The target is a 5'-deoxynucleotidase from a flowering plant (Mesangiospermae), possibly just one domain of it: MKMDRAVSGFGSGSGCSAHGHSSSSPASAIDFLTLCHRLKSTKRKGWINHGIKGPESIADHMYRMALMALIADDLPGVNRERCVKIAIVHDIAEAIVGDITPSDGVPKEKKSRMEQEALDEMCKVLGGGMRAEEIKELWLEYENNSSLEANLVKDFDKVEMILQALEYETEHGKVLDEFFLSAAGKIQTEIGKKWAAEITSRRNSRSANQPN

The starting design is a 64-residue minibinder: QISYSQRTIKLAQSLLEFVENGKFEDNSFLRENYDSAEEAVEGLKEQIEILEIIEKEEEEEEEQ

A model of the two together, with the target as the first chain:
Amino acid sequence: MKMDRAVSGFGSGSGCSAHGHSSSSPASAIDFLTLCHRLKSTKRKGWINHGIKGPESIADHMYRMALMALIADDLPGVNRERCVKIAIVHDIAEAIVGDITPSDGVPKEKKSRMEQEALDEMCKVLGGGMRAEEIKELWLEYENNSSLEANLVKDFDKVEMILQALEYETEHGKVLDEFFLSAAGKIQTEIGKKWAAEITSRRNSRSANQPN
Amino acid sequence: QISYSQRTIKLAQSLLEFVENGKFEDNSFLRENYDSAEEAVEGLKEQIEILEIIEKEEEEEEEQ
Repeated sequence: MKMDRAVSGFGSGSGCSAHGHSSSSPASAIDFLTLCHRLKSTKRKGWINHGIKGPESIADHMYRMALMALIADDLPGVNRERCVKIAIVHDIAEAIVGDITPSDGVPKEKKSRMEQEALDEMCKVLGGGMRAEEIKELWLEYENNSSLEANLVKDFDKVEMILQALEYETEHGKVLDEFFLSAAGKIQTEIGKKWAAEITSRRNSRSANQPN
Repeated sequence: QISYSQRTIKLAQSLLEFVENGKFEDNSFLRENYDSAEEAVEGLKEQIEILEIIEKEEEEEEEQ
């Protein structure tokens, strides 16, 4: 509290300060971005679990999802820029909790609580305010699948995964059927379905026993 | 040699049979990807249908 703080909208006079409109200090911004470095250095566990050496980071995955949002055709009622923001925010809590996969045996409810707590901590490090509130809103929108934008980005998560699986099959000479199985039937948007079909077609243009 | 779609269909059919024989809890992939045996049956059947459509469309393009 903060007994000295006035409500937002304090006038030109002195004697009141409102923190609802303050930006992050440079120190808080750098502390936040330093935490976010972990997204760049943490390898996606699903690939590790399937023996892929030197796999993509969490940040690599998020980045390509954002590119998907940028190049997708316009859709009525969908805000492209919000899709880009959701893509770069949706896994941000993994900077603290890491990449928790279903194979780790963590119940979905517990995982959600851990990620929410991590997000709250990251927002405190950033110093709160409008930018932190936006990050929380975007993260929750994705978690709850509560908008057309979130629905689209959920599809991009699956499409990005199967595209990466196709690339790894080629690069590492492995068969990664489980990734394709886990995504098929779960993609809801027309763009997601069209892109998944193209990826499957490219996969089929190779022999199932194709050498490395 | 078979296409990746045909390979994936065979794997989905094998998993579907596993679930229908009451062994959902015995397969880690099924537990990791579905909340229940009922959800798994629906998802695997839908997967097979989608892949069969893709295979049929690719066959039609090759005939042109």

The site is mostly helical. The binder's first helix lies against target Asp177, Leu181 and Asn204, its second reaches from Leu181 to Pro102 and Ser103, and its third runs past Ala184 to Ser201 and Asn204. Every residue numbered above 64 belongs to the target. All structures and binding effects here are computed, not measured, and may be mistaken.

Each design is built on and compared with the best one so far, called the template. At first, that is the starting design.

What does p.Asn33Lys do in the binder's second helix?

Result: Predicted affinity falls, and the template stays. Asn33 rests against target Ser182, and its backbone hydrogen-bonds to Lys186. The lysine variant cannot be placed reliably on the target. A positive charge so near Lys186 may be unwelcome, though that is an inference.

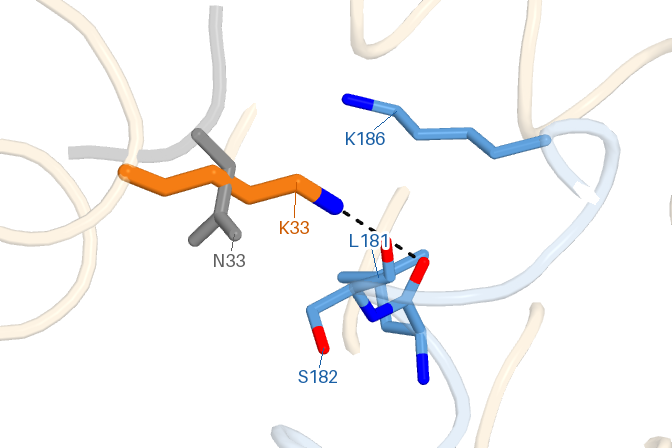
The p.Asn33Lys site, with the old side chain in gray, the new one in orange, and target Leu181, Ser182 and Lys186 in blue. The close-ups each come from a single predicted structure, whose polar contacts are dashed; the text counts only contacts that most of the models share.

How does p.Tyr34Asn + p.Gln47Val fare, changing a loop and the third helix together?

Result: Predicted affinity is lower, so neither mutation is kept. In the template, Tyr34 lies against target Lys186 and Gln47 against Ala184. Both replacements are smaller and may leave those surfaces uncovered, but no trustworthy pose emerges, and the two effects cannot be separated.

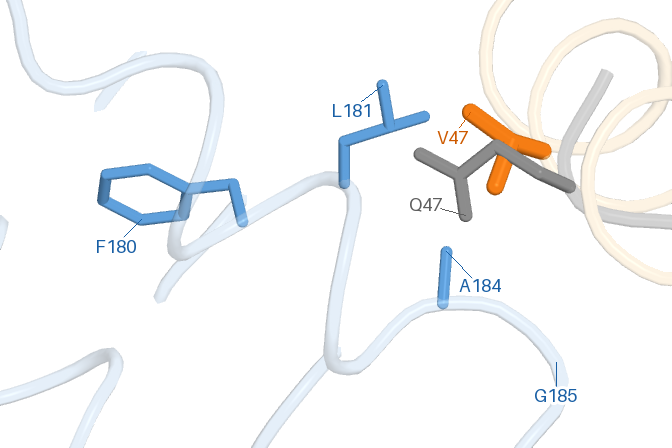
The p.Gln47Val mutation beside target Phe180, Leu181, Ala184 and Gly185.

What happens with p.Ser5His, near the start of the first helix?

Result: Predicted affinity is about the same, and serine stays. Ser5 hydrogen-bonds to target Asn204 through both backbone and side chain. Histidine, whose ring can donate or accept a hydrogen bond, preserves both links. Elsewhere, the binder gains contact with Leu181 and loses some with Lys186.

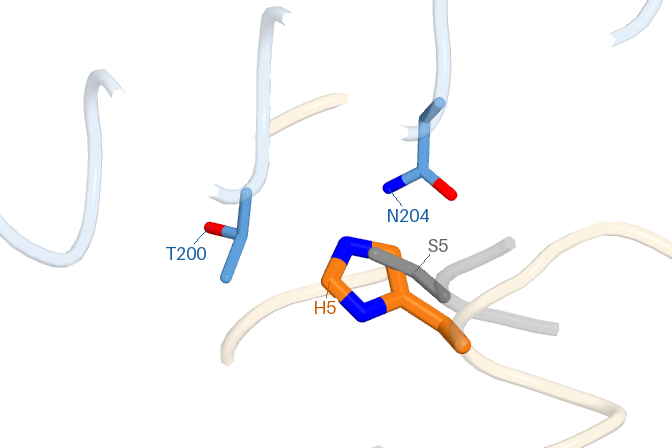
A view of p.Ser5His with target Thr200 and Asn204.

What is the effect of removing a loop charge with p.Asp35Ala?

Result: Predicted affinity hardly moves, leaving the template as it is. Asp35 forms a salt bridge with target Lys108, whereas alanine makes no lasting contact. Either the bridge is worth little, as is common for exposed ion pairs, or new contacts from binder Tyr4 and Thr8 make up for it.

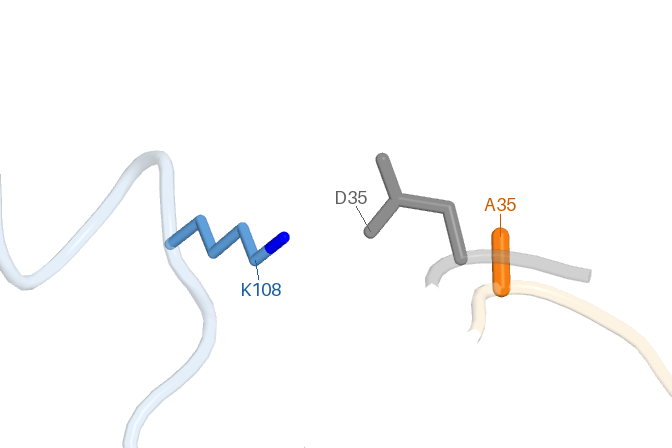
The p.Asp35Ala mutation and target Lys108.

How about p.Arg7Val, which removes a charge from the first helix?

Result: Predicted affinity falls, and arginine is retained. Arg7 forms a salt bridge with target Asp177. Valine cannot do that and is also less suited to a helix. Either could matter, but the variant's position on the target is too uncertain to tell.

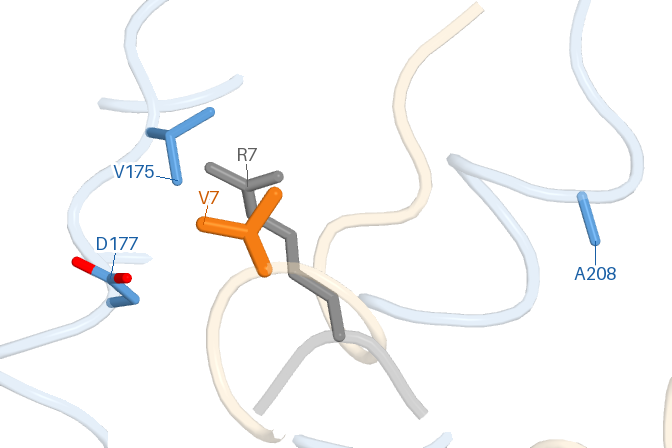
Target Val175, Asp177 and Ala208 around p.Arg7Val.

What does a hydrophobic side chain do at position 5, in p.Ser5Leu?

Result: This design has lower predicted affinity and is set aside. It yields no dependable pose. Unlike serine or histidine, leucine has no side-chain group that can hydrogen-bond to target Asn204, a plausible reason for the loss.

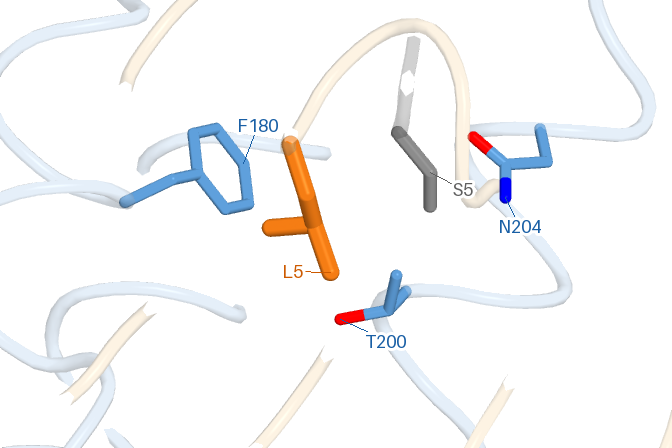
The p.Ser5Leu variant laid onto the template's pose, with target Phe180, Thr200 and Asn204.

One turn along the helix, what comes of p.Thr8Leu?

Result: Predicted affinity stays level, and the template is unchanged. Thr8 touches target Leu181 and hydrogen-bonds to Arg203, while leucine settles against Asp177 and Phe180. The binder shifts, and its Ser5 loses both hydrogen bonds to Asn204. The new packing and the lost polar contacts may roughly cancel.

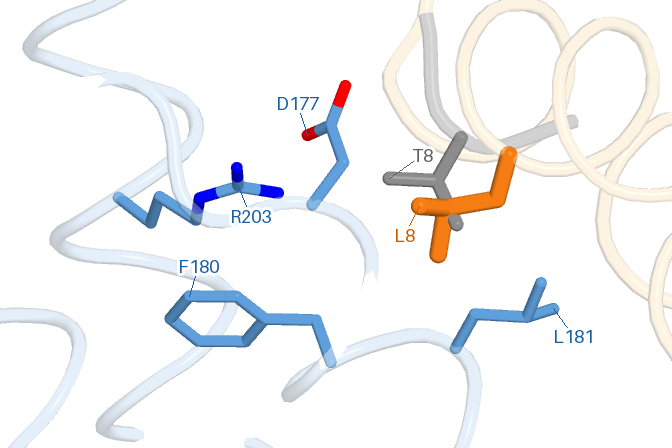
The p.Thr8Leu mutation among target Asp177, Phe180, Leu181 and Arg203.

How does the first helix respond to an aromatic ring, with p.Ala12Tyr?

Result: Predicted affinity is lower, so alanine remains. Ala12 only grazes target Leu181. Tyrosine may be too bulky for the space between the two proteins, although there is no reliable model of the complex to confirm crowding.

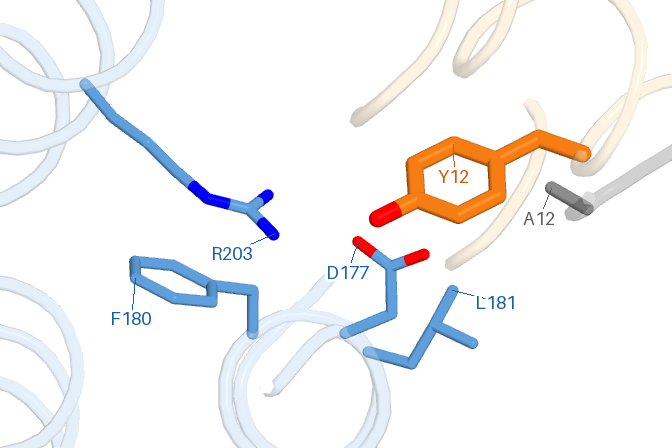
A view of p.Ala12Tyr with target Asp177, Phe180, Leu181 and Arg203.

What about shortening its neighbor with p.Leu11Val?

Result: There is no real change in predicted affinity, and the mutation is not adopted. Leu11 lies against target Asp177, while valine contacts Leu181 instead. Hydrogen bonds appear at binder Ser3, Thr8 and Tyr34, a reminder that extra contacts in a model need not mean a better design.

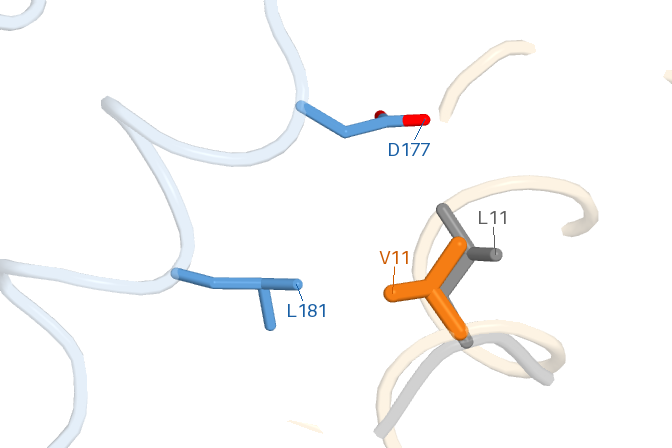
The p.Leu11Val mutation with target Asp177 and Leu181.

What does p.Ile2Lys do in the binder's N-terminal loop?

Result: Predicted affinity holds steady, and isoleucine stays. Ile2 has no stable contact with the target, and lysine merely brushes Ala208. This side chain seems too peripheral for the swap to count for much.

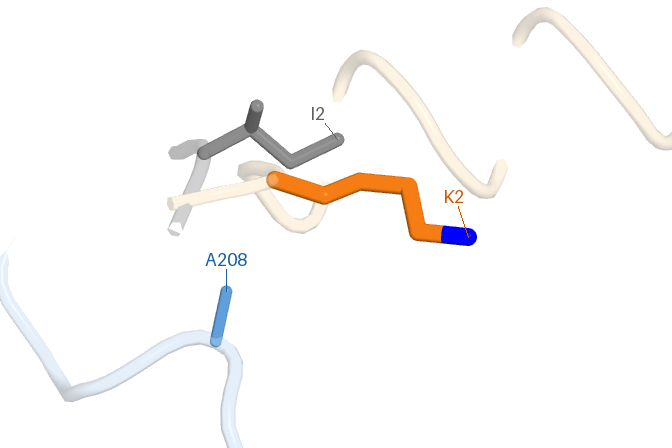
Target Ala208 next to p.Ile2Lys.

And what does lysine do within the first helix, as p.Leu11Lys?

Result: Predicted affinity rises, and this design becomes the template. Leucine offers only hydrocarbon to the acidic target Asp177. Lysine forms a salt bridge with it while lying against both Asp177 and Leu181. Its long nonpolar stem and charged tip appear to suit this mixed patch in a way that leucine and valine cannot. Binder Glu39 also gains a salt bridge to Lys186.

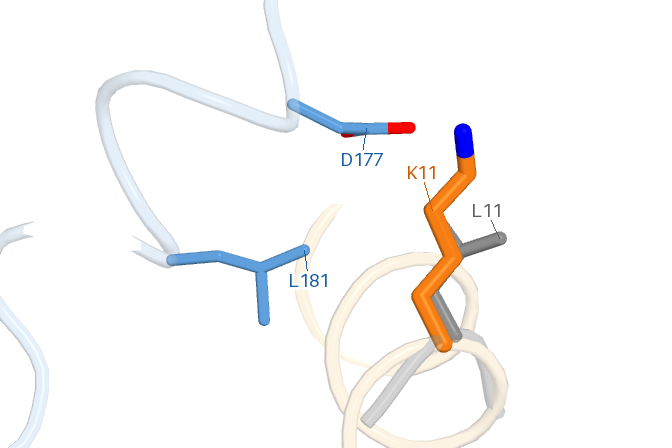
A view of p.Leu11Lys with target Asp177 and Leu181.

What follows from p.Ser5Asn + p.Asn33Met, in the first and second helices?

Result: Predicted affinity is far lower, and both are discarded. The pair alters the residues that hydrogen-bond to target Asn204 and Lys186, and no convincing bound arrangement remains. This design alone cannot show how much each mutation contributes.

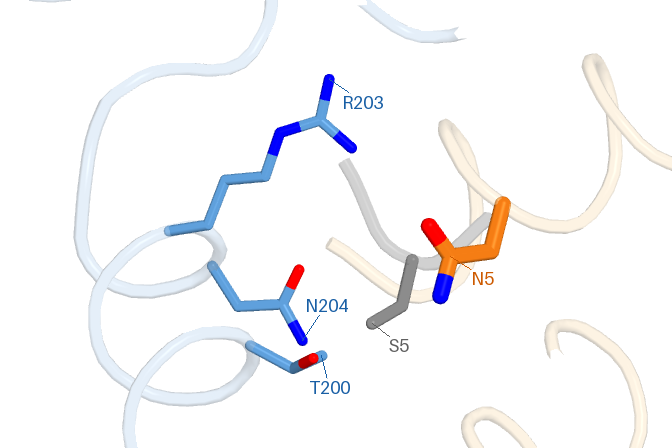
The p.Ser5Asn site, with the variant laid onto the template's pose, near target Thr200, Arg203 and Asn204.

How does p.Glu32Leu play out in the second helix?

Result: Predicted affinity falls sharply, so glutamate stays. Glu32 touches target Pro102 and Ser103, but leucine keeps only the proline. Farther away, binder Lys11 loses its salt bridge to Asp177 and Tyr4 its backbone hydrogen bond to Asn204, although Ser3 and Thr8 gain hydrogen bonds. The cost may therefore lie partly in how the first helix sits.

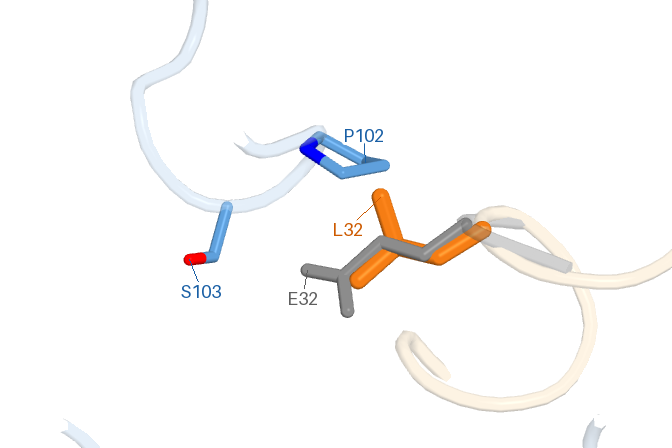
The p.Glu32Leu mutation beside target Pro102 and Ser103.

What happens when p.Glu58Gln turns an acid in the third helix into an amide?

Result: Predicted affinity is higher, and Gln58 joins Lys11 in the template. Glu58 already hydrogen-bonds to target Ser201 and Asn204. Glutamine keeps those links and adds one to the backbone of Ser201. The likely advantage is that an amide can donate hydrogen bonds as well as accept them. Binder Ser3 and Thr8 also gain hydrogen bonds, to Asn204 and Asp177 respectively.

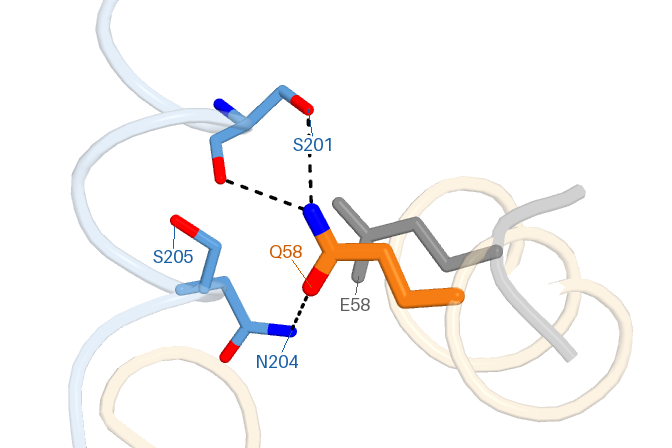
Target Ser201, Asn204 and Ser205 around p.Glu58Gln.

What does p.Ile50Met do, two turns back along that helix?

Result: Predicted affinity is essentially unchanged, and the template keeps isoleucine. Ile50 makes no consistent contact, while the longer methionine reaches target Ala197 and Thr200. Binder Thr8 loses its hydrogen bond to Asp177, which may offset the added packing.

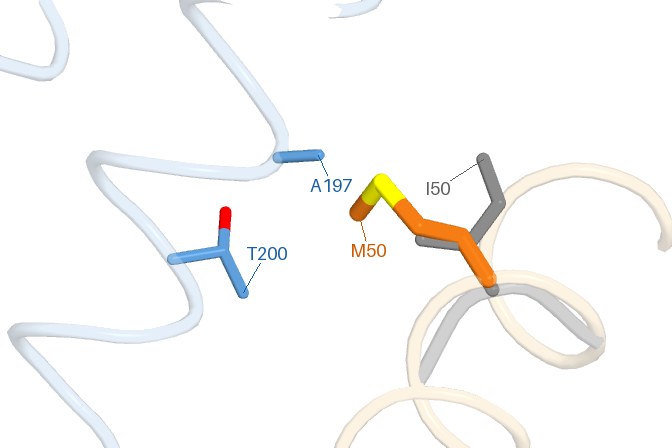
A view of p.Ile50Met with target Ala197 and Thr200.

How does p.Thr8Leu fare on the current template?

Result: Predicted affinity rises, and Leu8 is carried forward. Threonine's hydrogen bonds to target Asp177 and Arg203 give way to packing against Asp177, Phe180 and Leu181, the last two natural partners for leucine. The gain comes even though binder Arg7 moves near the similarly charged Arg203.

On the starting design, this mutation is neutral and costs Ser5 its hydrogen bonds. Here they survive. Lys11, Gln58 or both may hold the binder steady enough to benefit from the leucine.

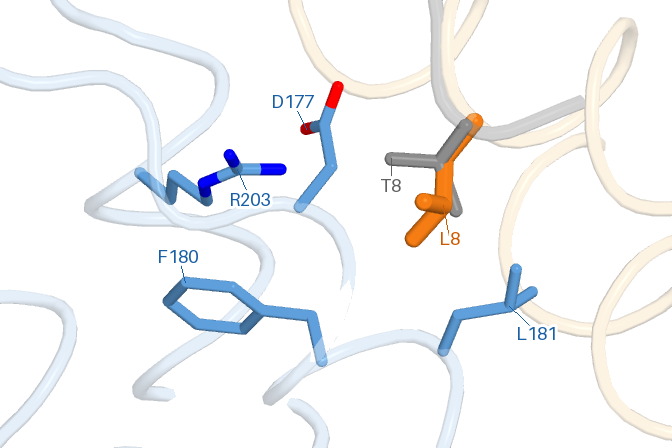
The p.Thr8Leu site with target Asp177, Phe180, Leu181 and Arg203.

What does p.Ser5Asn do on its own?

Result: Predicted affinity falls a long way, and serine is kept. Ser5 nestles against target Asn204 and hydrogen-bonds to it, while asparagine holds no persistent contact. Binder Leu8 also loses touch with Leu181. Polarity is evidently not enough. Since the larger histidine is tolerated on the starting design, hydrogen-bond geometry is a likelier explanation than size.

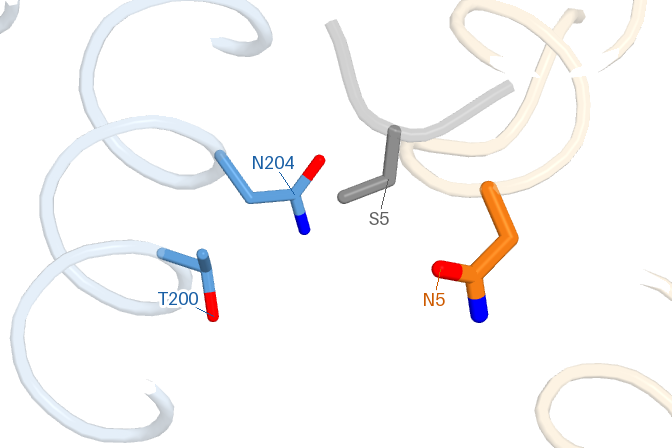
The p.Ser5Asn mutation near target Thr200 and Asn204.

What comes of p.Leu44Phe + p.Gln47Leu in the third helix?

Result: Predicted affinity is higher, and the pair enters the template. Leu44 only skims target Leu181 and Ala184, whereas phenylalanine sits against Ala184. Leu47 keeps glutamine's contact with that same alanine. A more hydrophobic cover for its methyl group may be the benefit, and binder Tyr34 also gains a hydrogen bond to the backbone of Leu181. Neither mutation can be credited alone.

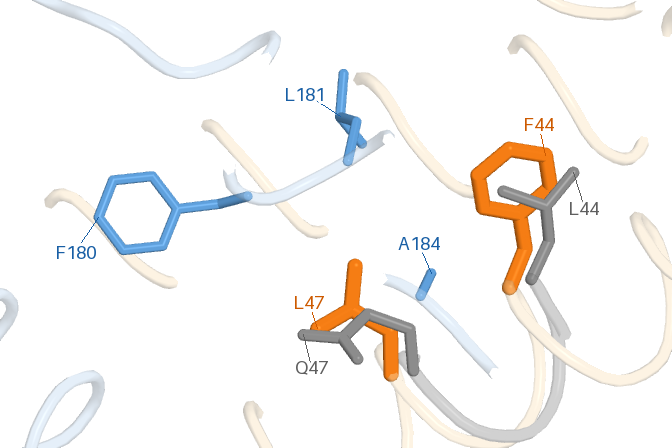
The p.Leu44Phe + p.Gln47Leu pair with target Phe180, Leu181 and Ala184.

That design is the best overall. It carries p.Thr8Leu + p.Leu11Lys + p.Leu44Phe + p.Gln47Leu + p.Glu58Gln, its predicted affinity is far higher than at the start, and its interface is modelled with confidence.

Its sequence is: QISYSQRLIKKAQSLLEFVENGKFEDNSFLRENYDSAEEAVEGFKELIEILEIIEKEQEEEEEQ

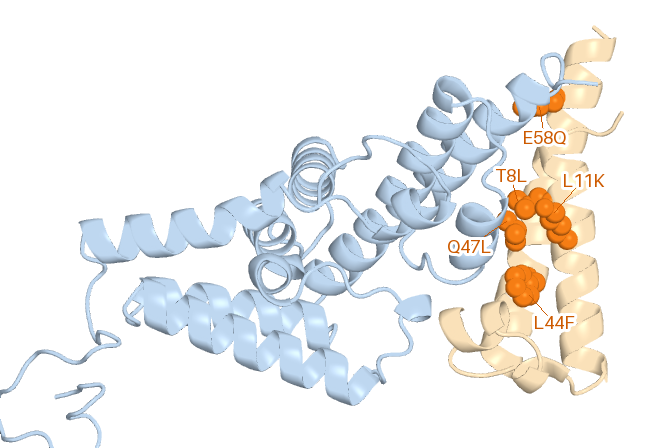
The whole final complex, with the target in pale blue, the binder in pale orange and the side chains that differ from the start as orange spheres.

So what does this target want from a binder? Around target Asp177, Phe180 and Leu181, the predictions favor positive charge next to hydrophobic packing. Binder Arg7 and Lys11 pair with the aspartate, while Leu8, Leu15 and Phe29 cover the nonpolar surface beside it. Leu8 helps only in the background containing Lys11 and Gln58. Over target Ala184, the favored choice is the hydrophobic pair Phe44 and Leu47.

Around target Ser201 and Asn204, the predictions favor well-placed hydrogen bonds: serine at binder position 5, with histidine tolerated in the starting design, and glutamine at 58. The substitutions tried at positions 2, 35 and 50 make little difference.

The predictions argue against leucine or asparagine at binder position 5, valine at 7, a bulky tyrosine at 12, leucine in place of Glu32, lysine at 33, and shrinking Tyr34 and Gln47 together to asparagine and valine.